A helical protein surface that mixes greasy side chains with charged and polar ones poses a chemical problem: a binder has to cover the grease without stranding a charge away from water. Here that surface belongs to the flagellar protein FlgN from Gilvimarinus. Every structure and binding effect below comes from a computer prediction, not from an experiment.

Target sequence: MSVNPTLVQQMLEQDTHAATELLKLLNQESEILKQRDHEALQTLVTQKSEHISLLEAHAAERNALLKSLDLPANNNGWLAFLQSDPQLASLKPGYDSLNDTLSQCRERNEINGKLIGRSQQTLRKLLDLVKGQSPNADLYTATGTTSKSGLSNTVTKA

Starting binder, an 86-residue minibinder: DDEDEDEDEDEDEEWEKFLAELRLRSFQLFLVILEEYIIKFMKFVKDSDEEDKEEIIDLRDFLLRLYKGLEKKMEELFKVYRKVSQ

Predicted structure:
């Protein structure tokens, strides 16, 4: 066993910190969506993307560690790894904390997904109007027969 | 026990599914932002005059191209999600 327990501890702490920051962003997301604060949404998207990339990179590092030790890259592999040495076994609470934080992120993300669904329906309807899906997309209404279609003509694709 | 083995396999699939969902939801926020810009575009069109026609056409075409790009990326993310979700 040549793996430094201090480096494993630092890995788990950095991973949990990133997951905790993502959880904060997911909690903020629901409020920002309800308030329709579009400036905050732009910042939120960037911050979420950065932390999602961090979580993926961190998971890849954890998996690569297990694979280098000929262990399965999953929870059982981590439990076996942590049991292989008393100094590593003391890190199990940190591993459990990481998993608990990730589970909370999953739960919040599911909740937020329901909020986003309504905006997608509205967007599709608005795009149809912009594309000129209205029958009043007839070009020159030389006869002046447009009913209440001034907006429709204005947003219809040329 | 059988439950322990099932939970371990489910956990790995749940992690990959979770990452895919995170990316999909994060990207969907761009669609929420685009909705606002389209609403503002339609208000701009309503308040516009003849001199603004060229700008309106350019802006409309830009927004439609932006949506098409976002839709393509959404398809890529959804393919990843389906792959890990079966």
């Amino acid at each position: 066993m040549s793996v430094n327990p201090t480096l494993v501890q630092q890995m788990l702490e950095q991973d949990t910190h990133a997951a905790t920051e993502l959880l904060k962003l997911l909690n903020q997301e629901s409020e920002i969506l309800k308030q329709r604060d579009h400036e905050a949404l732009q910042t939120l998207v960037t911050q979420k993307s950065e932390h999602i990339s961090l979580l993926e990179a961190h998971a890849a590092e954890r998996n690569a560690l297990l694979k280098s030790l000929d262990l399965p890259a999953n929870n059982n592999g981590w439990l076996a790894f942590l049991q292989s040495d008393p100094q590593l076994a003391s890190l199990k609470p940190g591993y459990d904390s990481l998993n608990d934080t990730l589970s909370q992120c999953r739960e919040r993300n599911e909740i937020n997904g329901k909020l986003i669904g309504r905006s997608q329906q509205t967007l599709r309807k608005l795009l149809d109007l912009v594309k000129g899906q209205s029958p009043n997309a007839d070009l020159y209404t030389a006869t002046g027969t447009t009913s209440k279609s001034g907006l429709s003509n204005t947003v219809t694709k040329a | 026990d059988d439950e322990d083995e099932d939970e371990d396999e489910d956990e790995d699939e749940e992690w990959e599914k979770f990452l895919a969902e995170l990316r999909l939801r994060s990207f969907q926020l761009f669609l929420v932002i685009l909705e606002e810009y389209i609403i503002k575009f339609m208000k701009f069109v309503k308040d516009s005059d003849e001199e603004d026609k060229e700008e309106i056409i350019d802006l409309r075409d830009f927004l439609l191209r932006l949506y098409k790009g976002l839709e393509k990326k959404m398809e890529e993310l959804f393919k990843v999600y389906r792959k890990v979700s079966q």

Mutations are always in the binder, and target residues are marked as such. Each candidate is compared with the reference, the best design so far, which at first is the starting binder.

Q: Are Gln28→Thr, Glu35→Arg and Phe41→Trp bad news for predicted binding?

A: Yes, bad news. Glu35 forms a salt bridge with target Arg36, whereas Arg35 brings a like charge and lies against target Leu126. Thr28 loses the hydrogen bond to target Gln120, position 41 stays off the interface, and the binder shifts. Either lost polar contact could explain the decline.

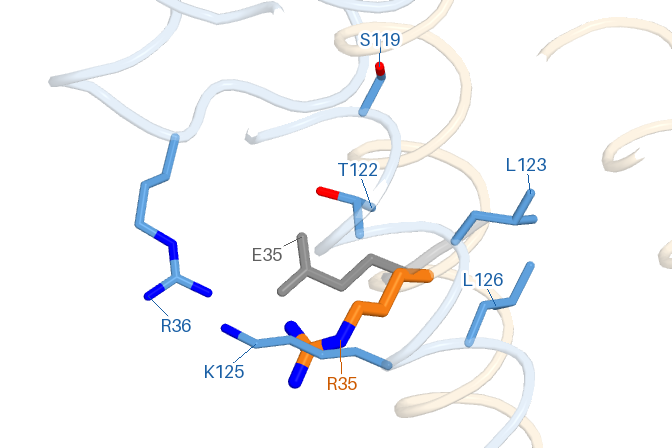
Glu35→Arg near target Arg36, Leu123 and Leu126, with the old side chain gray, the new one orange and target residues blue. The close-ups each come from a single predicted structure, whose polar contacts are dashed; some don't hold up in repeat predictions, and the text doesn't count them.

Q: Suppose we introduce Glu21→Gln, Val32→Ile and Glu35→Met. What happens to predicted binding?

A: It stays about where it is. Gln21 removes a like charge near target Glu110, and Ile32 trades target Leu41 for Ile116 and Ser119. Met35 gives up the salt bridge but covers target Thr122, Leu123 and Leu126. Gains and losses may cancel.

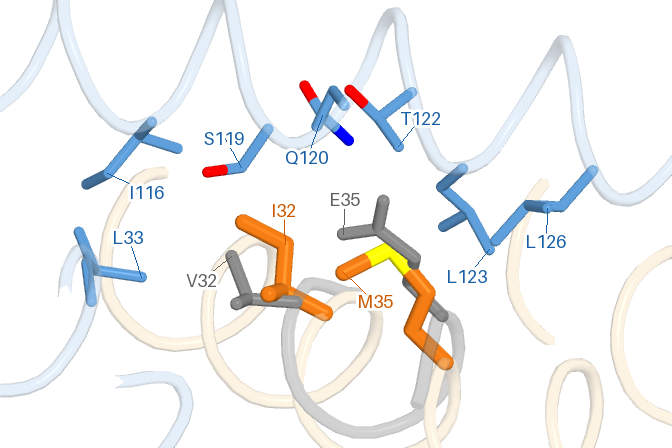
Glu35→Met and Val32→Ile with target Leu33, Ile116, Ser119, Thr122, Leu123 and Leu126.

Q: Up, down or flat: modelled binding after Leu19→Ile and Leu31→Phe?

A: Up, and this candidate becomes the reference. Both sites lie on the binder's first helix. Ile19 meets target Glu56 just as leucine does, while Phe31 keeps target Leu123 and lets go of Gln120 as the binder resettles. An aromatic ring may suit that leucine, but the contacts don't explain the gain.

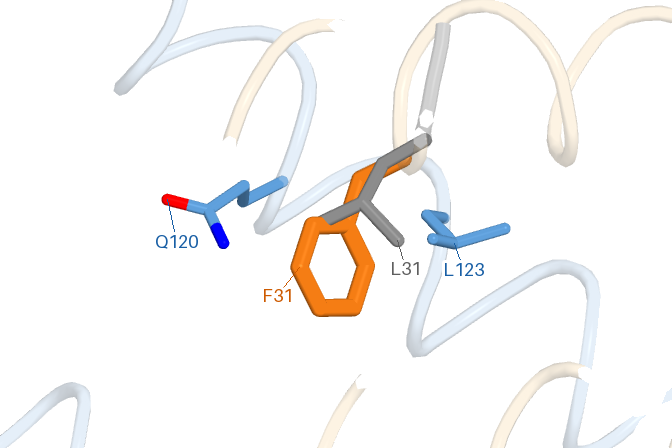
Leu31→Phe beside target Gln120 and Leu123.

Q: Claim: the candidate with Arg25→Asn, Ile33→Met and Glu71→Gln is predicted to bind better than the reference. Agree or disagree?

A: Disagree; it's about equal. Arg25 lies along target Asn109 and Gly113, whereas Asn25 hydrogen-bonds to that asparagine's side chain and backbone. Met33 adds target His38 to Leu41 and Gln42, and position 71 touches nothing steadily. Hydrogen bonds lost to target Gln120 and Gln42 may offset the additions.

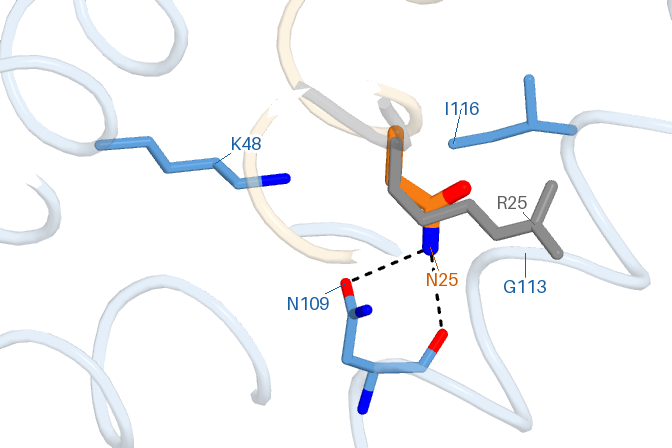
Arg25→Asn with target Asn109, Gly113 and Ile116.

Q: Sort the candidate with Arg25→Asp, Gln28→Val and Phe31→Thr into a predicted bin: stronger binder, weaker binder or no change.

A: Much weaker binder. Asp25 hydrogen-bonds to target Asn109, but Val28 cannot keep the bond to target Gln120, and little Thr31 scarcely reaches target Leu123. Lost hydrophobic cover is a plausible cause, though the reversed charge and missing bond could share the blame.

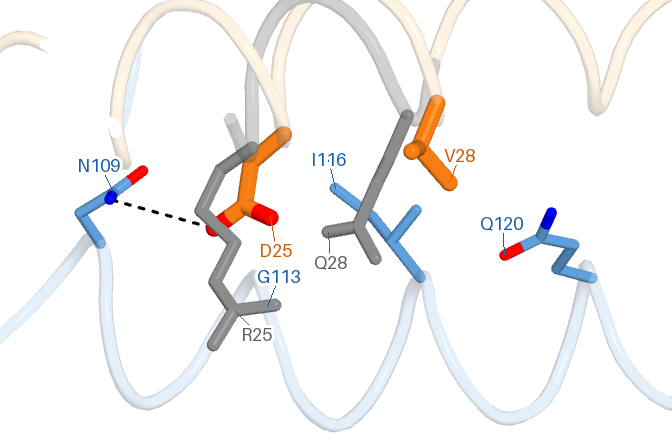
Arg25→Asp and Gln28→Val with target Asn109, Gly113, Ile116 and Gln120.

Q: Do Leu29→Arg, Tyr67→Lys and Glu71→Asp tend to improve or spoil computed binding?

A: They spoil it badly, and the model cannot place the binder reliably. In the reference, Leu29 nestles among target Glu29, Leu44, Val45 and Ile116, while Tyr67, on the second helix, covers target Leu123 and Leu127. Charges probably fit poorly in these largely greasy spots.

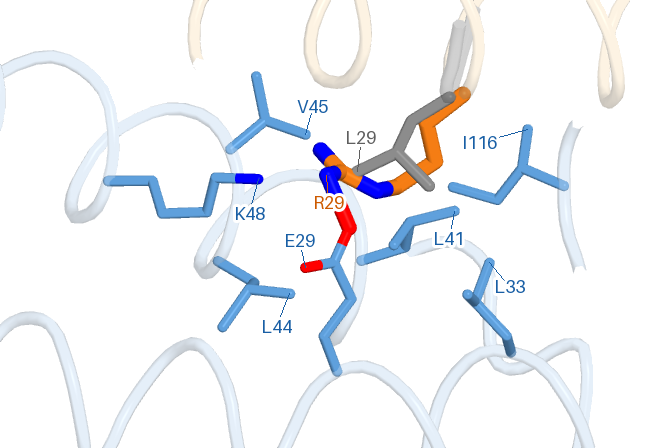
Leu29→Arg with target Glu29, Leu44, Val45 and Ile116.

Q: Should we expect Arg60→Gln, Tyr67→Asp and Glu71→Ala to be bad news for binding?

A: Yes, very bad news. Gln60 loses arginine's contact with target Val130, Asp67 leaves target Leu123 and Leu127, and the binder moves. Ala71 remains out of contact. Both charged replacements of Tyr67 accompany large drops, suggesting that its ring matters, although neither comes alone.

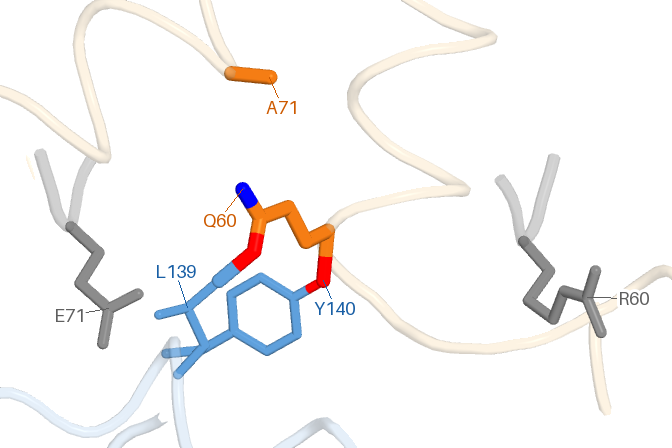
Arg60→Gln and Glu71→Ala with target Leu139 and Tyr140, the old binder overlaid on the new placement.

Q: If we introduce Glu21→Ala, Ile39→Thr and Arg82→Glu, what happens to modelled binding?

A: It holds roughly steady. Position 21 bonds to target Asn109 through its backbone, which alanine preserves. Thr39 only grazes target Leu126, where isoleucine makes firm contact, and Glu82 just brushes target Lys157. These side chains seem to have some latitude.

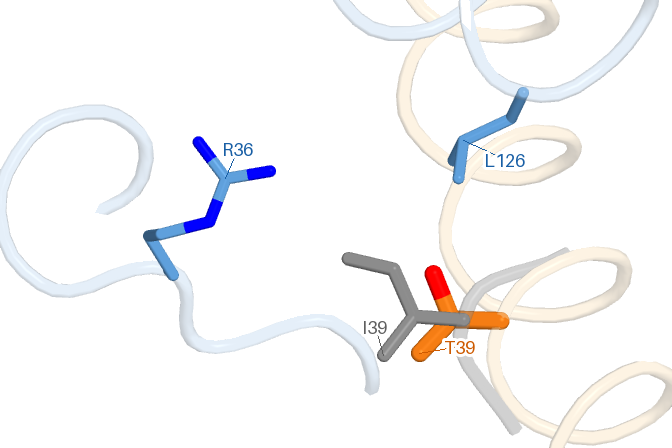
Ile39→Thr near target Arg36 and Leu126.

Q: Up, down or flat: predicted binding after Lys40→Asp and Lys68→Glu?

A: Flat. Neither lysine has a steady target partner, and afterwards Asp40 merely skims target His38. Reversing charges probably costs little when they sit outside the close-fitting interface.

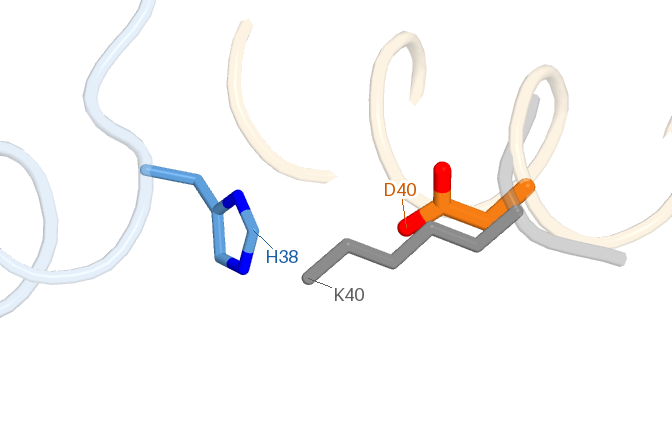
Lys40→Asp near target His38.

Q: Claim: Glu21→Gln, Glu71→Gln and Phe78→Gln give a better predicted binder than the reference. Agree or disagree?

A: Disagree; it's about the same. Gln21 lightly touches target Asn109 and Glu110 in place of the backbone bond. Positions 71 and 78, on the second helix, have no steady target contact before or after, so there is apparently little to lose.

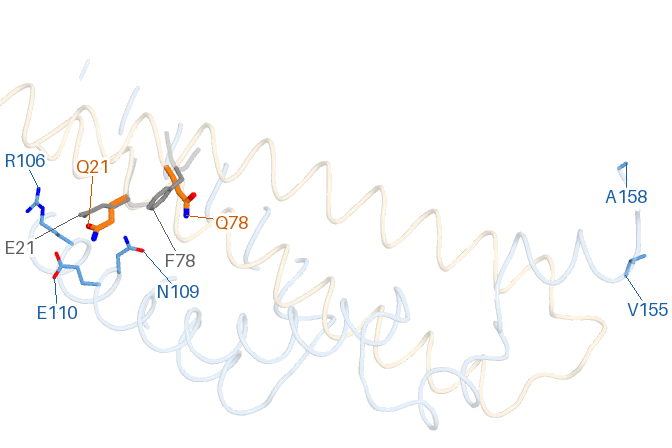
Glu21→Gln and Phe78→Gln with target Arg106, Asn109, Glu110, Val155 and Ala158.

Q: Where do Asp12→Glu, Glu35→Leu and Asp49→Gly belong in the predictions: stronger binder, weaker binder or no change?

A: Stronger binder, and the new reference. Leu35 gives up the salt bridge to target Arg36 and the hydrogen bond to target Ser119, and fits against target Ser119, Thr122 and Leu123. Nearby, binder Phe31 gains target Gln120 and binder Val32 gains target Ser119. Glu12 and the loop residue Gly49 make no steady contact. Leucine's fit is a likely contributor, but it isn't isolated, and the methionine candidate suggests that greasiness alone is not enough.

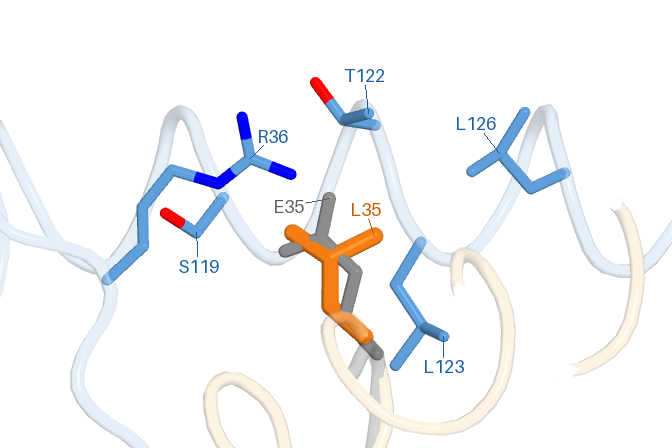
Glu35→Leu with target Arg36, Ser119, Thr122, Leu123 and Leu126.

Q: Could you tell me whether Trp15→Glu and Ser26→Thr are expected to improve or spoil binding?

A: They spoil it severely. Trp15 spreads over target Leu55, Ala59 and Leu102. Glu15 instead forms a salt bridge with target Arg62 and a hydrogen bond with target Asn63, while Thr26 adds a hydrogen bond to target Lys48. The binder shifts, and its Phe30 and Phe31 lose hydrophobic contacts. The new polar links apparently cannot replace the buried surface.

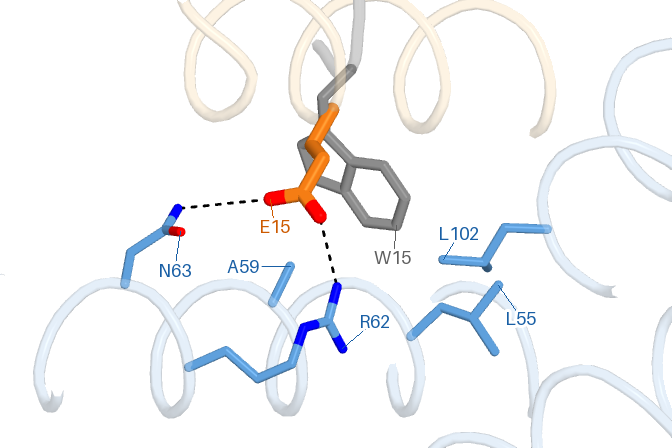
Trp15→Glu with target Leu55, Ala59, Arg62, Asn63 and Leu102.

Q: Are Phe18→Tyr and Arg25→Tyr bad news for computed binding?

A: Yes, it falls. Tyr18 keeps target Arg106 but trades Cys105 for Leu102, and Tyr25 meets the same target Asn109 and Gly113 as arginine. Binder Glu11 also loses its hydrogen bond to the backbone of target Asn75. An extra hydroxyl or a rigid ring may disturb the fit, but the contacts don't say which.

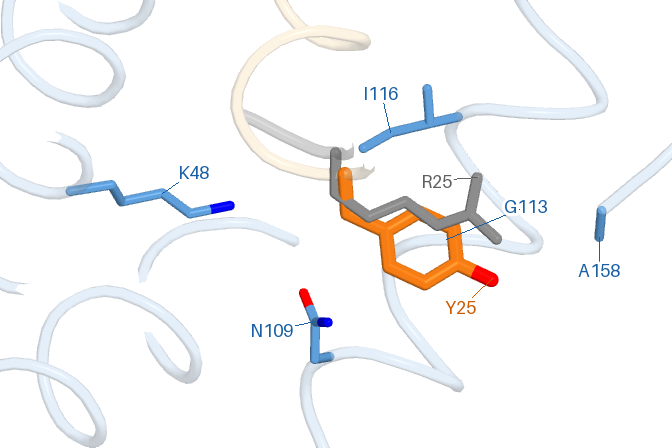
Arg25→Tyr with target Asn109, Gly113 and Ile116.

Q: Suppose we introduce Arg25→Asn, Ile57→Ala and Lys68→Glu. What is binding expected to do?

A: Stay put, more or less. Asn25 again hydrogen-bonds to target Asn109 and reaches target Ile116, while positions 57 and 68 remain off the interface. A small neutral amide seems an adequate substitute for arginine here.

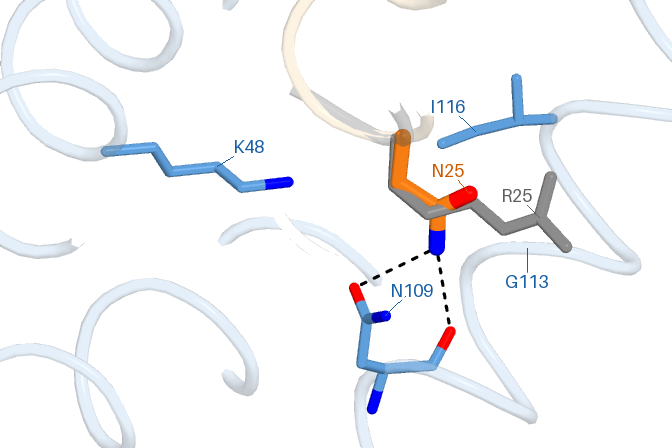
Arg25→Asn beside target Lys48, Asn109, Gly113 and Ile116.

Q: Up, down or flat: computed binding after Trp15→Glu, Ile33→Met and Ile39→Glu?

A: Far down. Glu15 again abandons the hydrophobic patch for target Arg62 and Asn63, and the binder shifts. Glu39 swaps target Leu126 for a salt bridge with target Arg36, and Met33 adds target Val45. Met33 appears in an earlier neutral candidate, so suspicion falls mainly on the lost tryptophan, with Glu39 a possible contributor.

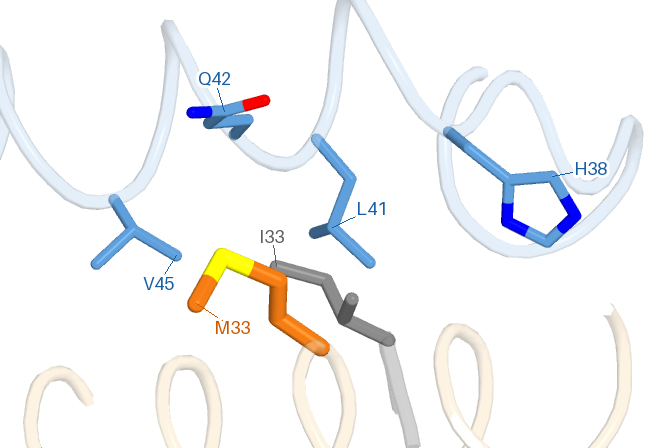
Ile33→Met with target His38, Leu41, Gln42 and Val45.

Q: Claim: the Leu29→Val and Glu36→Tyr candidate binds better than the reference in the model. Agree or disagree?

A: Disagree; they're about level. Val29 keeps target Val45 and picks up Leu41, while binder Val32 takes over target Ile116. Tyr36 loses a salt bridge with target Arg36 but hydrogen-bonds to the backbone of target Leu33. Position 29 seems to accept a smaller side chain that stays nonpolar.

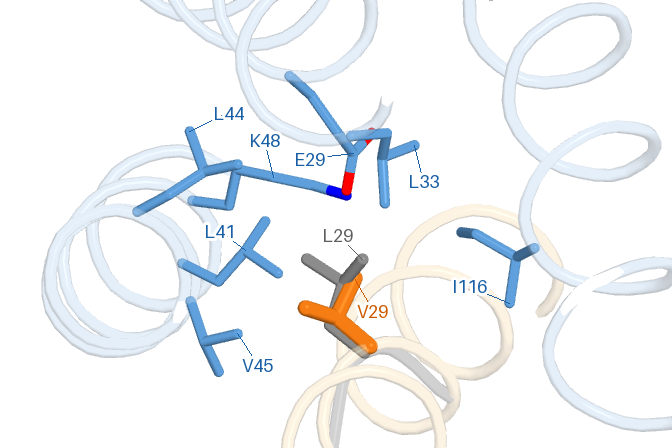
Leu29→Val with target Glu29, Leu41, Leu44, Val45 and Ile116.

Q: Which predicted bin fits Phe31→Tyr, Leu34→Ala and Leu64→Pro: stronger binder, weaker binder or no change?

A: Weaker binder. Tyr31 gains a hydrogen bond to target Arg124, but both it and Ala34 lose target Leu123. Pro64 meets target Leu139 and Tyr140 instead of Lys131 as the binder shifts. Losing those leucine contacts may hurt, as may putting proline inside a helix.

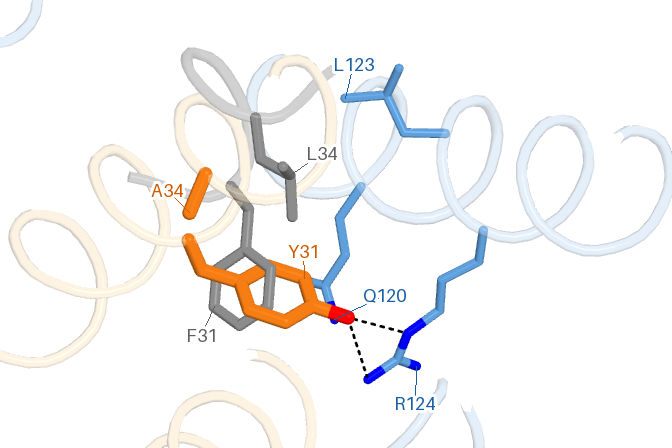
Phe31→Tyr and Leu34→Ala with target Gln120, Leu123 and Arg124.

The best design overall carries Asp12→Glu, Leu19→Ile, Leu31→Phe, Glu35→Leu and Asp49→Gly. It is predicted to bind far better than the starting binder, and its interface is modelled with confidence.

Final binder: DDEDEDEDEDEEEEWEKFIAELRLRSFQLFFVILLEYIIKFMKFVKDSGEEDKEEIIDLRDFLLRLYKGLEKKMEELFKVYRKVSQ

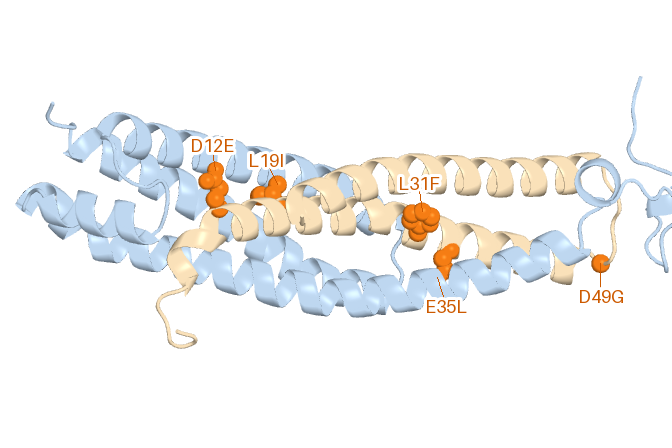
The final complex, with the target pale blue, the binder pale orange and the side chains that differ from the start as orange spheres.

For this target, the predictions favor a long helix with a hydrophobic face, supported by a second helix. They favor a large nonpolar group like Trp15 over target Leu55, Ala59 and Leu102, and leucine or valine at binder position 29 against target Val45. Around target Leu123 they favor binder Phe31, Leu34, Leu35 and Tyr67. The best design also keeps polar links from its Arg23 to target Glu56 and from its Gln28 to target Gln120. Binder positions 21, 40 and 68 appear forgiving, and position 25 accepts arginine or asparagine.

Since the mutations come in groups, individual effects remain inferences. Even so, the predictions argue against charged residues at binder positions 15, 29 and 67, arginine at 35, threonine or tyrosine at 31, and giving up a well-covered hydrophobic patch to gain a salt bridge.